The target was a bacterial protein containing a polymerase beta nucleotidyltransferase domain. Its site combined strands, helices and adjoining loops, with hydrophobic side chains lying among lysines and acidic residues.

Target sequence: MKYPTNITNLKDFLELFFKEKNKKVKIILFGSRARNSNTKHSDIDIAIISKEDISEEIVILKELLENSLLPQKVDIINFSKAPDSLKEEILKEGKVWIDLTK

Starting nanobody (VHH): DVQLVESGGGLVQAGGSLRLSCAASGFTLSDHWMYWGRQAPGKGREWVSDIIPDLDLIYYASSVKGRFTISRDNAKNTLYLQMNNLKPEDTALYYCVKKSITVDVDGFPVWGQGTQVTVSS

This is the structural model for those sequences.
């Protein structure tokens, strides 16, 4: 699996990662990128929503992305475990970026 | 012609119940991430509850959990909010929202005009 180097191939990387794990997820962009107030250097804030327990997958994914050449920091939220205030922010402003539940 | 029309609001005494409806037209409601929000006079918008398609996941704000129930009737293309044990702090304009879908769609969220709920003490 190729490590991502930009936001475009980060999307492809995330799709392949969860498909290979056979996990049905929705991946939500939130924060400045969902509000269209970001710069190219802004963090990439994503939340991952699933009926399945994805805690192990998220740990693995964070490690893989820390070892990548992607210049932006990727902040990954396990939605089911997020505090209520953060869930509200994500639900209010977030946009579906990747949908592997169809 | 995407449209959301809320109904079922009104004046109710504390402890009472109401059922709100959100009739959708121009799209299939069950394919979309839908939620209920509310706005009290002089306050910001507050998220209340949502229903996430394909996963059948439902979430509630802590202030309404255990009292409110979101549901939908796919045959009627209608979203519902059953509100029980109403409190004066639930007084607000209630509205349903169709969220933007994927990044490849330039749509903004679609909002209904809302239905007023007033809970007297």
């Amino acid at each position: 699996m190729k490590y991502p180097t930009n936001i475009t191939n980060l999307k492809d990387f995330l799709e392949l990662f969860f498909k290979e794990k056979n996990k049905k997820v929705k991946i939500i962009l939130f924060g400045s990128r969902a509000r269209n107030s970001n710069t190219k250097h802004s963090d990439i804030d994503i939340a991952i929503i699933s009926k399945e327990d994805i805690s192990e997958e998220i740990v693995i994914l964070k490690e893989l992305l820390e070892n990548s050449l992607l210049p932006q920091k990727v902040d990954i939220i396990n939605f089911s475990k997020a505090p209520d205030s953060l869930k509200e922010e994500i639900l209010k402003e977030g946009k579906v970026w990747i949908d592997l539940t169809k | 012609d995407v449209q959301l029309v809320e109904s079922g609001g009104g004046l109710v005494q504390a402890g009472g119940s109401l059922r709100l409806s959100c009739a959708a037209s121009g799209f299939t409601l069950s394919d979309h991430w839908m939620y209920w929000g509310r706005q009290a006079p002089g306050k910001g918008r507050e998220w209340v509850s949502d229903i996430i398609p394909d996963l059948d996941l439902i979430y509630y704000a802590s202030s309404v959990k255990g009292r409110f129930t979101i549901s939908r009737d796919n045959a009627k293309n209608t979203l519902y909010l059953q509100m029980n044990n109403l409190k004066p702090e639930d007084t607000a304009l209630y509205y349903c929202v169709k969220k933007s879908i994927t990044v490849d769609v330039d749509g903004f969220p679609v909002w209904g005009q809302g239905t007023q709920v007033t809970v007297s003490s």

All structures and binding outcomes described here were computed, and none was measured. Residues are numbered sequentially along each chain, without an antibody numbering scheme.

In the starting model, binder W33 in CDR1 lay against target I28, I49, L91 and V96, and framework W47 met target E88 and L91. CDR2 reached target K26, I49, K51 and F79, while CDR3 formed hydrogen bonds to the target backbone at L91, G94 and V96. Each variant was made from the best design so far.

Variant 1 carried D54Y and L57Q in CDR2 and ranked worse than the start. Binder D54 had formed a salt bridge with target K26, and L57 had rested against target K51. The variant could not be placed with confidence, so a cost from losing the charge pair or the nonpolar leucine remained an inference.

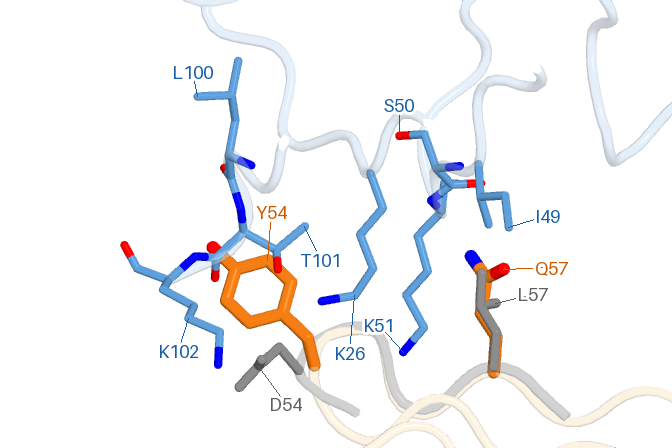
D54Y and L57Q are overlaid on the earlier pose near target K26 and K51, with old side chains gray, new ones orange and target residues blue. Throughout, dashed lines are the polar contacts of just the one model drawn; a bond that most other predictions lack is treated as absent in the text.

With D50I in CDR2 and K99R in CDR3, predicted affinity rose, and variant 2 became the best design so far. Binder I50 met target L91 as the aspartate had, but offered it a nonpolar partner. R99 kept the hydrogen bonds to the backbone of target L91 and G94 and added K92, consistent with arginine's ability to reach several carbonyls. Binder I101 also gained a backbone hydrogen bond with target V96. The comparison did not separate the two substitutions.

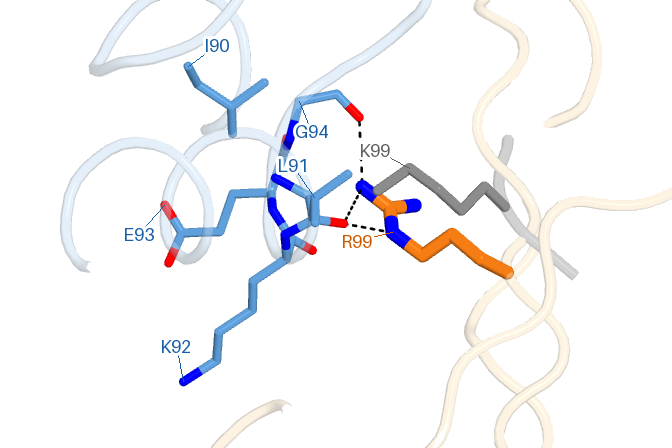
K99R is shown beside the target segment from I90 to G94.

Variant 3 combined H32Y in CDR1 with the reversions I50D and R99K, and was predicted to bind far more weakly. Binder H32 had made no stable contact, whereas I50 and R99 had both engaged target L91. No reliable pose emerged. Undoing the previous gain probably contributed, although an effect of the tyrosine could not be excluded.

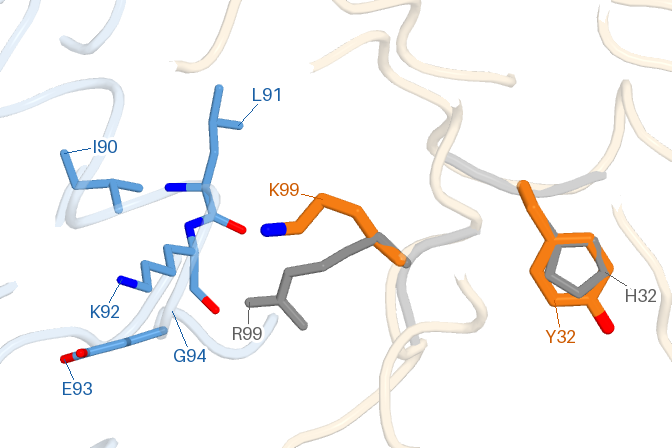
R99K and H32Y are overlaid on the earlier pose, with target I90 to G94.

Variant 4, with L55I and Y59K in CDR2 and I101V and V103I in CDR3, ranked far worse. Binder L55 had touched target K26, I49, K51 and T101, Y59 had covered target F79, S80 and K87, and both CDR3 residues had bonded to the backbone of target V96. The new arrangement was uncertain. Replacing an aromatic ring with a positive charge near target K87 was the most drastic change and one plausible cause.

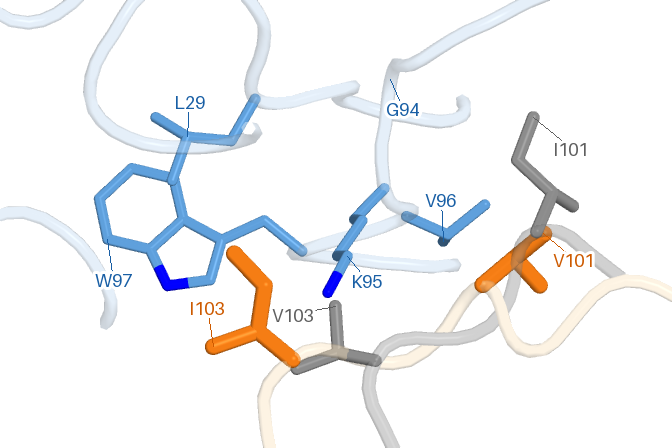
V103I and I101V are shown with target G94, K95, V96 and W97.

The CDR2 substitutions P53N and D54G reduced predicted binding in variant 5. Binder N53 grazed target K26, where proline had made no lasting contact. G54 gave up the salt bridge to that lysine and only brushed target T101, and binder W47 lost its contact with target K87. The missing charge pair offered a likely explanation.

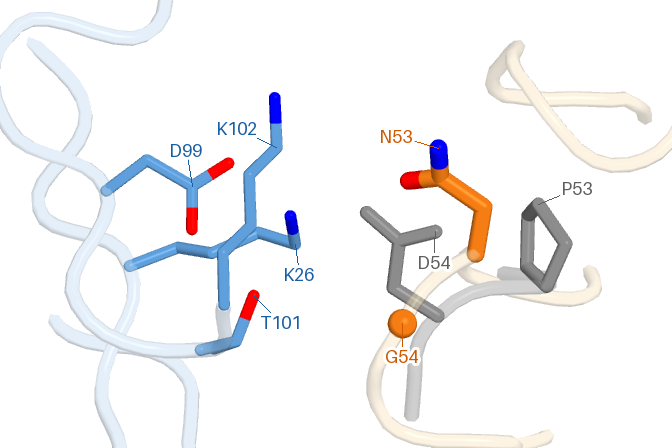
D54G and P53N are shown near target K26, D99 and T101.

Variant 6 joined P53N to V105G, D106N and G107V in CDR3. It was superior by the score, and all four substitutions were carried forward. None of the replaced residues had held a stable contact. Now binder N106 formed a hydrogen bond to target K95, V107 lay against target K92 and E93, and G105 skimmed target K95, while N53 remained unengaged. R99 gained a bond to the backbone of target I90, but binder I101 and V103 lost theirs to target V96. The gain appeared to reflect a shift of contacts toward the later part of CDR3.

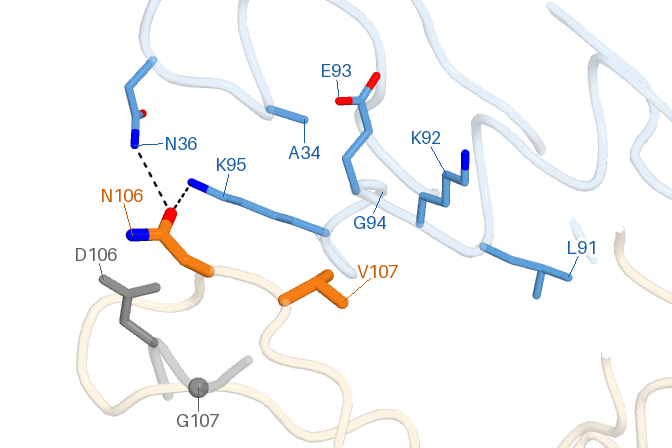
G107V and D106N are shown near target K92, E93 and K95, with the old binder overlaid on the new pose.

Predicted affinity fell when variant 7 introduced D54G in CDR2 with D104G and P109L in CDR3. Binder L109 made a new contact with target K92, and position 104 stayed out of contact. G54 again forfeited the salt bridge to target K26, while neighboring L55 traded target K51 for I49. This second decline with D54G supported a role for the aspartate without isolating it.

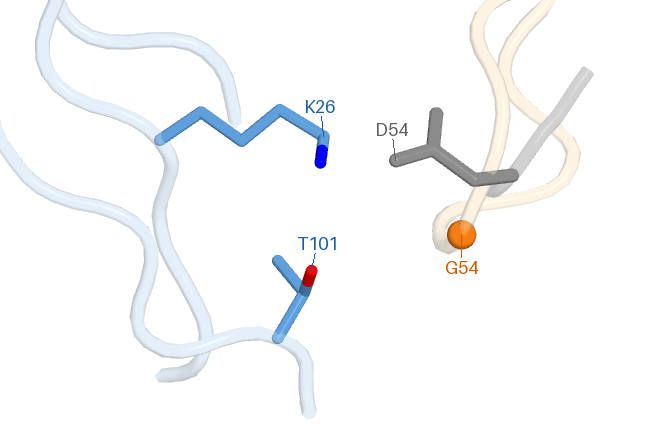
D54G is shown with target K26 and T101.

Variant 8 restored two aspartates through I50D and N106D and was far inferior by the score. Binder I50 had contacted target L91, and N106 had bonded to target K95, but neither replacement could be located reliably. Although aspartate might seem a natural partner for that lysine, it had made no stable contact from position 106 in the earlier designs.

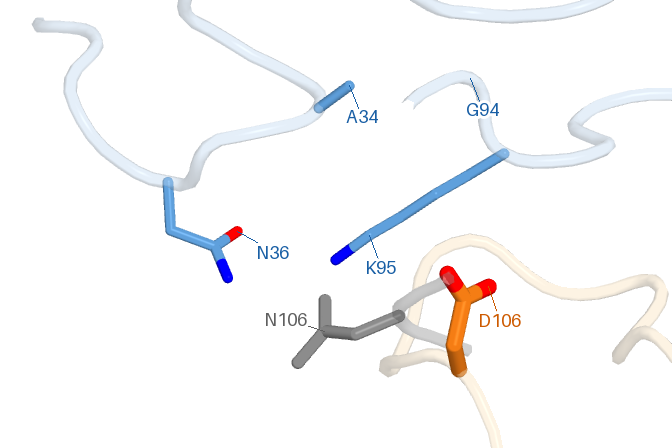
N106D is shown with target A34, N36, G94 and K95.

In variant 9, D56N and L57F in CDR2 with R99S and V107I in CDR3 greatly reduced predicted binding. Binder position 56 remained unengaged, and F57 kept the contact with target K51. The short S99 lost all of arginine's bonds to the target backbone, and N106 lost its bond to target K95. Binder I107 and G105 formed new backbone bonds with target G94 and V96, respectively, but these apparently did not compensate.

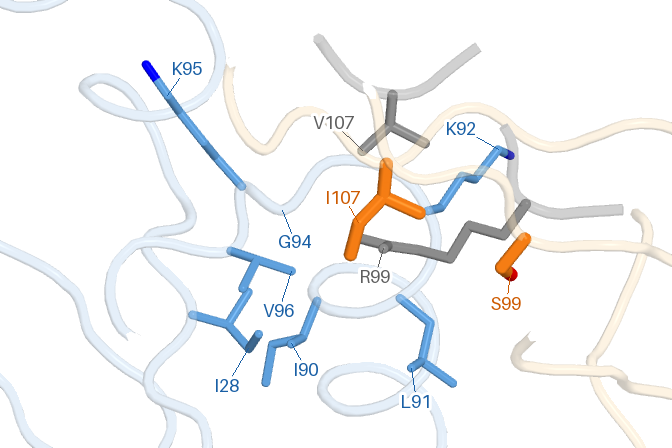
V107I and R99S are shown with target I90, L91, G94 and V96.

Variant 10 altered all three CDRs with W33Y, I50L, Y59R and N106H, and ranked far worse. Binder W33 and I50 had together covered target I49 and L91, Y59 had lain on target F79, and N106 had bonded to target K95. Without a dependable pose the cause was unresolved, though position 59 had again received a positive charge near target K87.

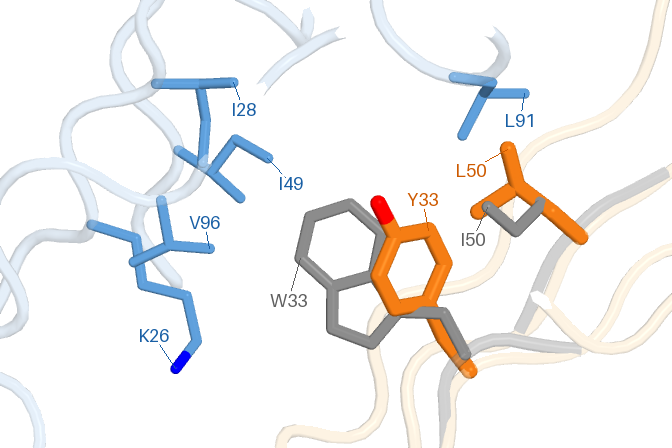
W33Y and I50L are overlaid on the earlier pose near target I28, I49 and L91.

Variant 11 contained L55Q in CDR2 and R99Y, G105Y and N106V in CDR3, and its predicted affinity fell sharply. The model settled on no clear complex. Tyrosine was unlikely to reproduce the bonds from binder R99 to target I90, L91 and G94, and a valine side chain could not hydrogen bond to target K95. Glutamine also put a polar group where leucine had fitted among target K26, K51 and T101.

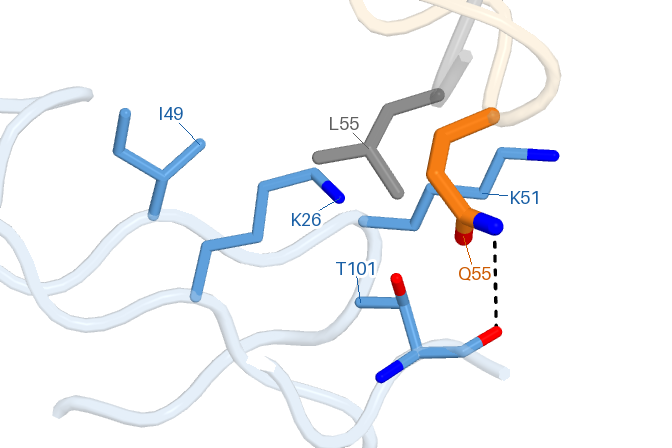
L55Q is shown among target K26, I49, K51 and T101.

With I50L, I52Y and L55P in CDR2 and N106R in CDR3, variant 12 was predicted to bind much more weakly. The replaced residues had contacted target L91, I49, K51 and K95, respectively, and their successors could not be positioned with confidence. Crowding by tyrosine, loop strain from proline and repulsion between arginine and target K95 were all possible.

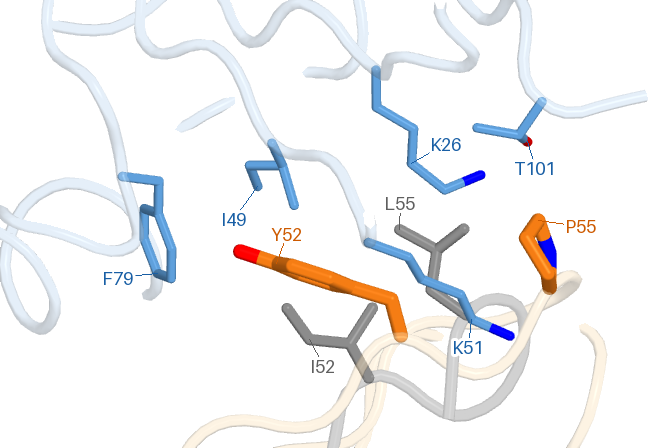
L55P and I52Y are shown with target K26, I49, K51 and F79.

Variant 13 combined H32Y in CDR1 with R99K, I101T and V107I in CDR3 and ranked worse. Binder Y32 made no stable contact, and binder T101 only grazed target V96. K99 retained the backbone bonds to target L91 and G94 but missed I90. Binder I107 met target K95 in place of K92 and E93, and N106 lost its hydrogen bond. A sparser polar network around CDR3 may have accounted for the decline.

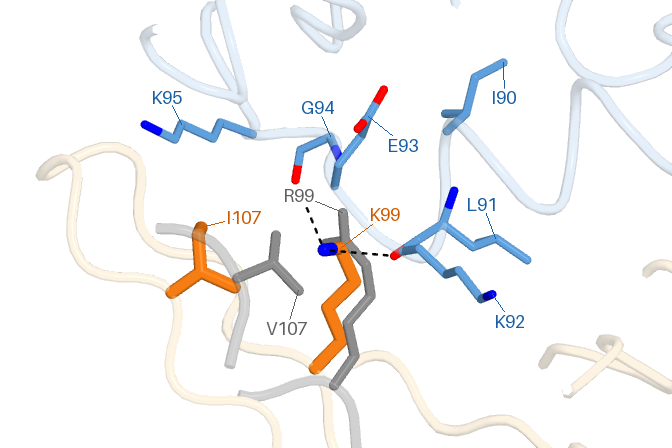
R99K and V107I are shown along target I90 to K95.

D54W in CDR2 and R99M in CDR3 left variant 14 far inferior by the score. Tryptophan lacked the charge that had paired binder D54 with target K26, and methionine lacked the donors that R99 had offered the target backbone. No trustworthy pose was obtained, consistent with the removal of polar anchors from both loops at once.

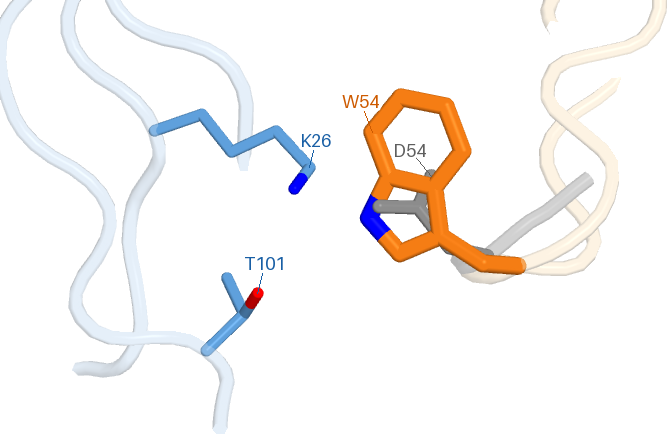
D54W is overlaid on the earlier pose beside target K26 and T101.

Variant 15 carried I58T in CDR2 with I101T and V103S in CDR3. It was predicted to bind more tightly and became the best design so far. All three substitutions exchanged hydrophobic side chains for small polar ones, at positions without persistent target contact before or after. Binder Y35 gained a contact with target L91, but the contacts did not explain how the substitutions helped.

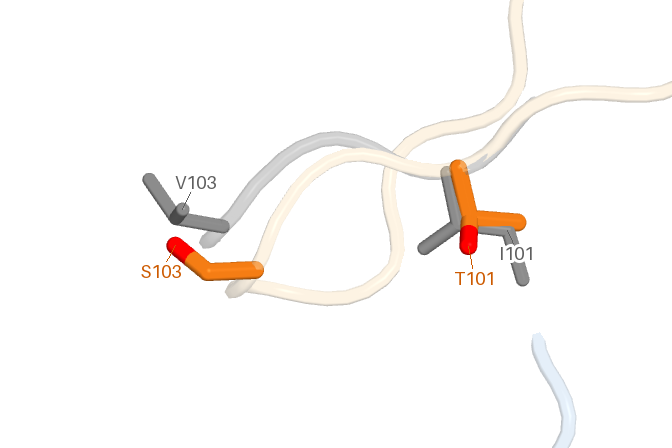
I101T and V103S are shown with no target residue near enough to draw.

For variant 16, bearing L55V and Y59G in CDR2 and G105K in CDR3, predicted binding was greatly reduced. Valine shortened the side chain that had reached target K26, K51 and T101, and glycine removed the ring that had covered target F79, S80 and K87. Binder K105 added a positive charge where glycine had skimmed target K95. Any of these could have mattered, and the pose was too uncertain to distinguish them.

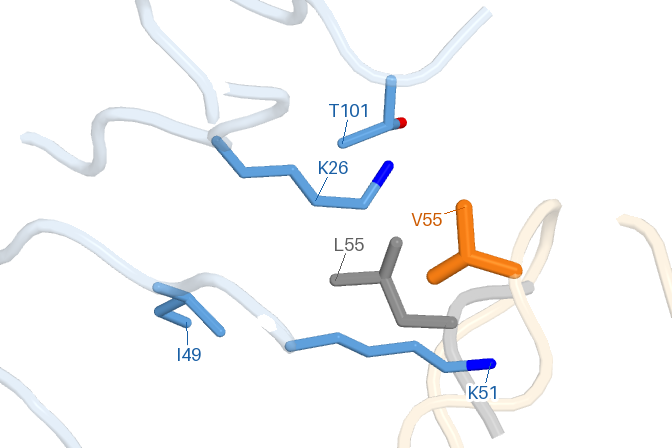
L55V is shown with target K26, I49, K51 and T101.

Variant 17, with S30G in CDR1 and I50D in CDR2, ranked worse. Binder position 30 had no stable contact in either form, while D50 only brushed the target L91 side chain that isoleucine had lain against. Binder W33 shifted from target I28 to L91, and W47 exchanged a hydrogen bond with target D84 for one with E88. Every variant containing I50D had declined, suggesting that target L91 favored a nonpolar neighbor.

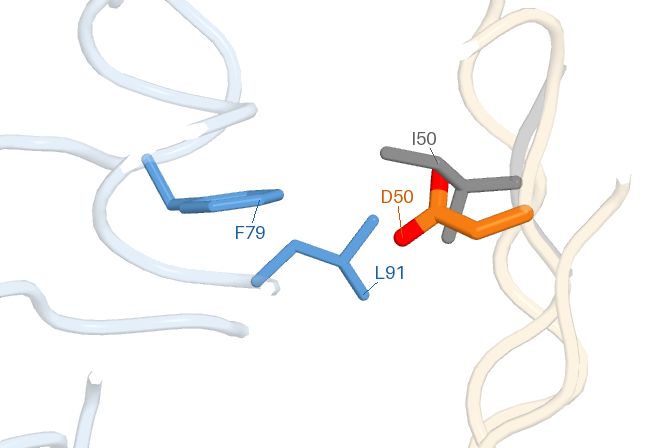
I50D is shown with target F79 and L91.

Variant 15 was the best design overall, ranking far better than the start with a confidently predicted interface. It carried D50I, P53N, I58T, K99R, I101T, V103S, V105G, D106N and G107V.

Final sequence: DVQLVESGGGLVQAGGSLRLSCAASGFTLSDHWMYWGRQAPGKGREWVSIIINDLDLTYYASSVKGRFTISRDNAKNTLYLQMNNLKPEDTALYYCVKRSTTSDGNVFPVWGQGTQVTVSS

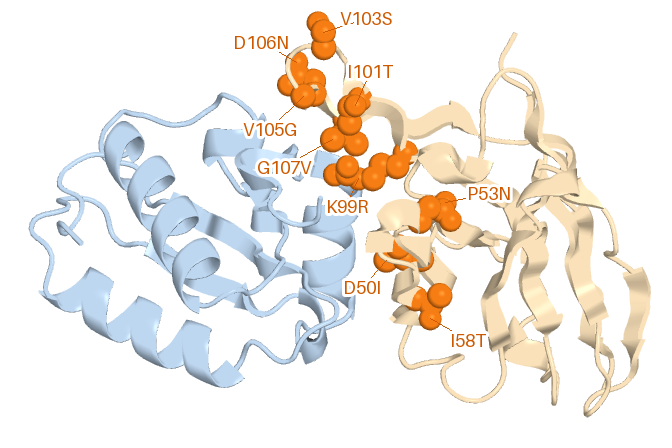
The final complex is shown with the target pale blue, the binder pale orange and side chains that differ from the start as orange spheres.

The predictions favored a binder that covered the target's hydrophobic residues with aromatic and aliphatic side chains: W33 and I52 around target I49, Y35 and I50 at target L91, and Y59 at target F79. Binder leucines 55 and 57 lay along target K51, while framework W47 and S62 engaged the target helix at D84. The preferred polar groups were an aspartate at binder position 54 for target K26, despite nearby target D99, an arginine at 99 for the backbone of target I90, L91 and G94, and an asparagine at 106 for target K95. Next to these, binder V107 rested on target K92, and small polar residues were accommodated at binder positions 58, 101 and 103.

The predictions disfavored variants that returned aspartate to binder position 50, removed it from 54, or replaced L55, Y59, R99 or N106. Because every variant carried several substitutions, these preferences were inferred from recurring patterns, and none was established for a single residue alone.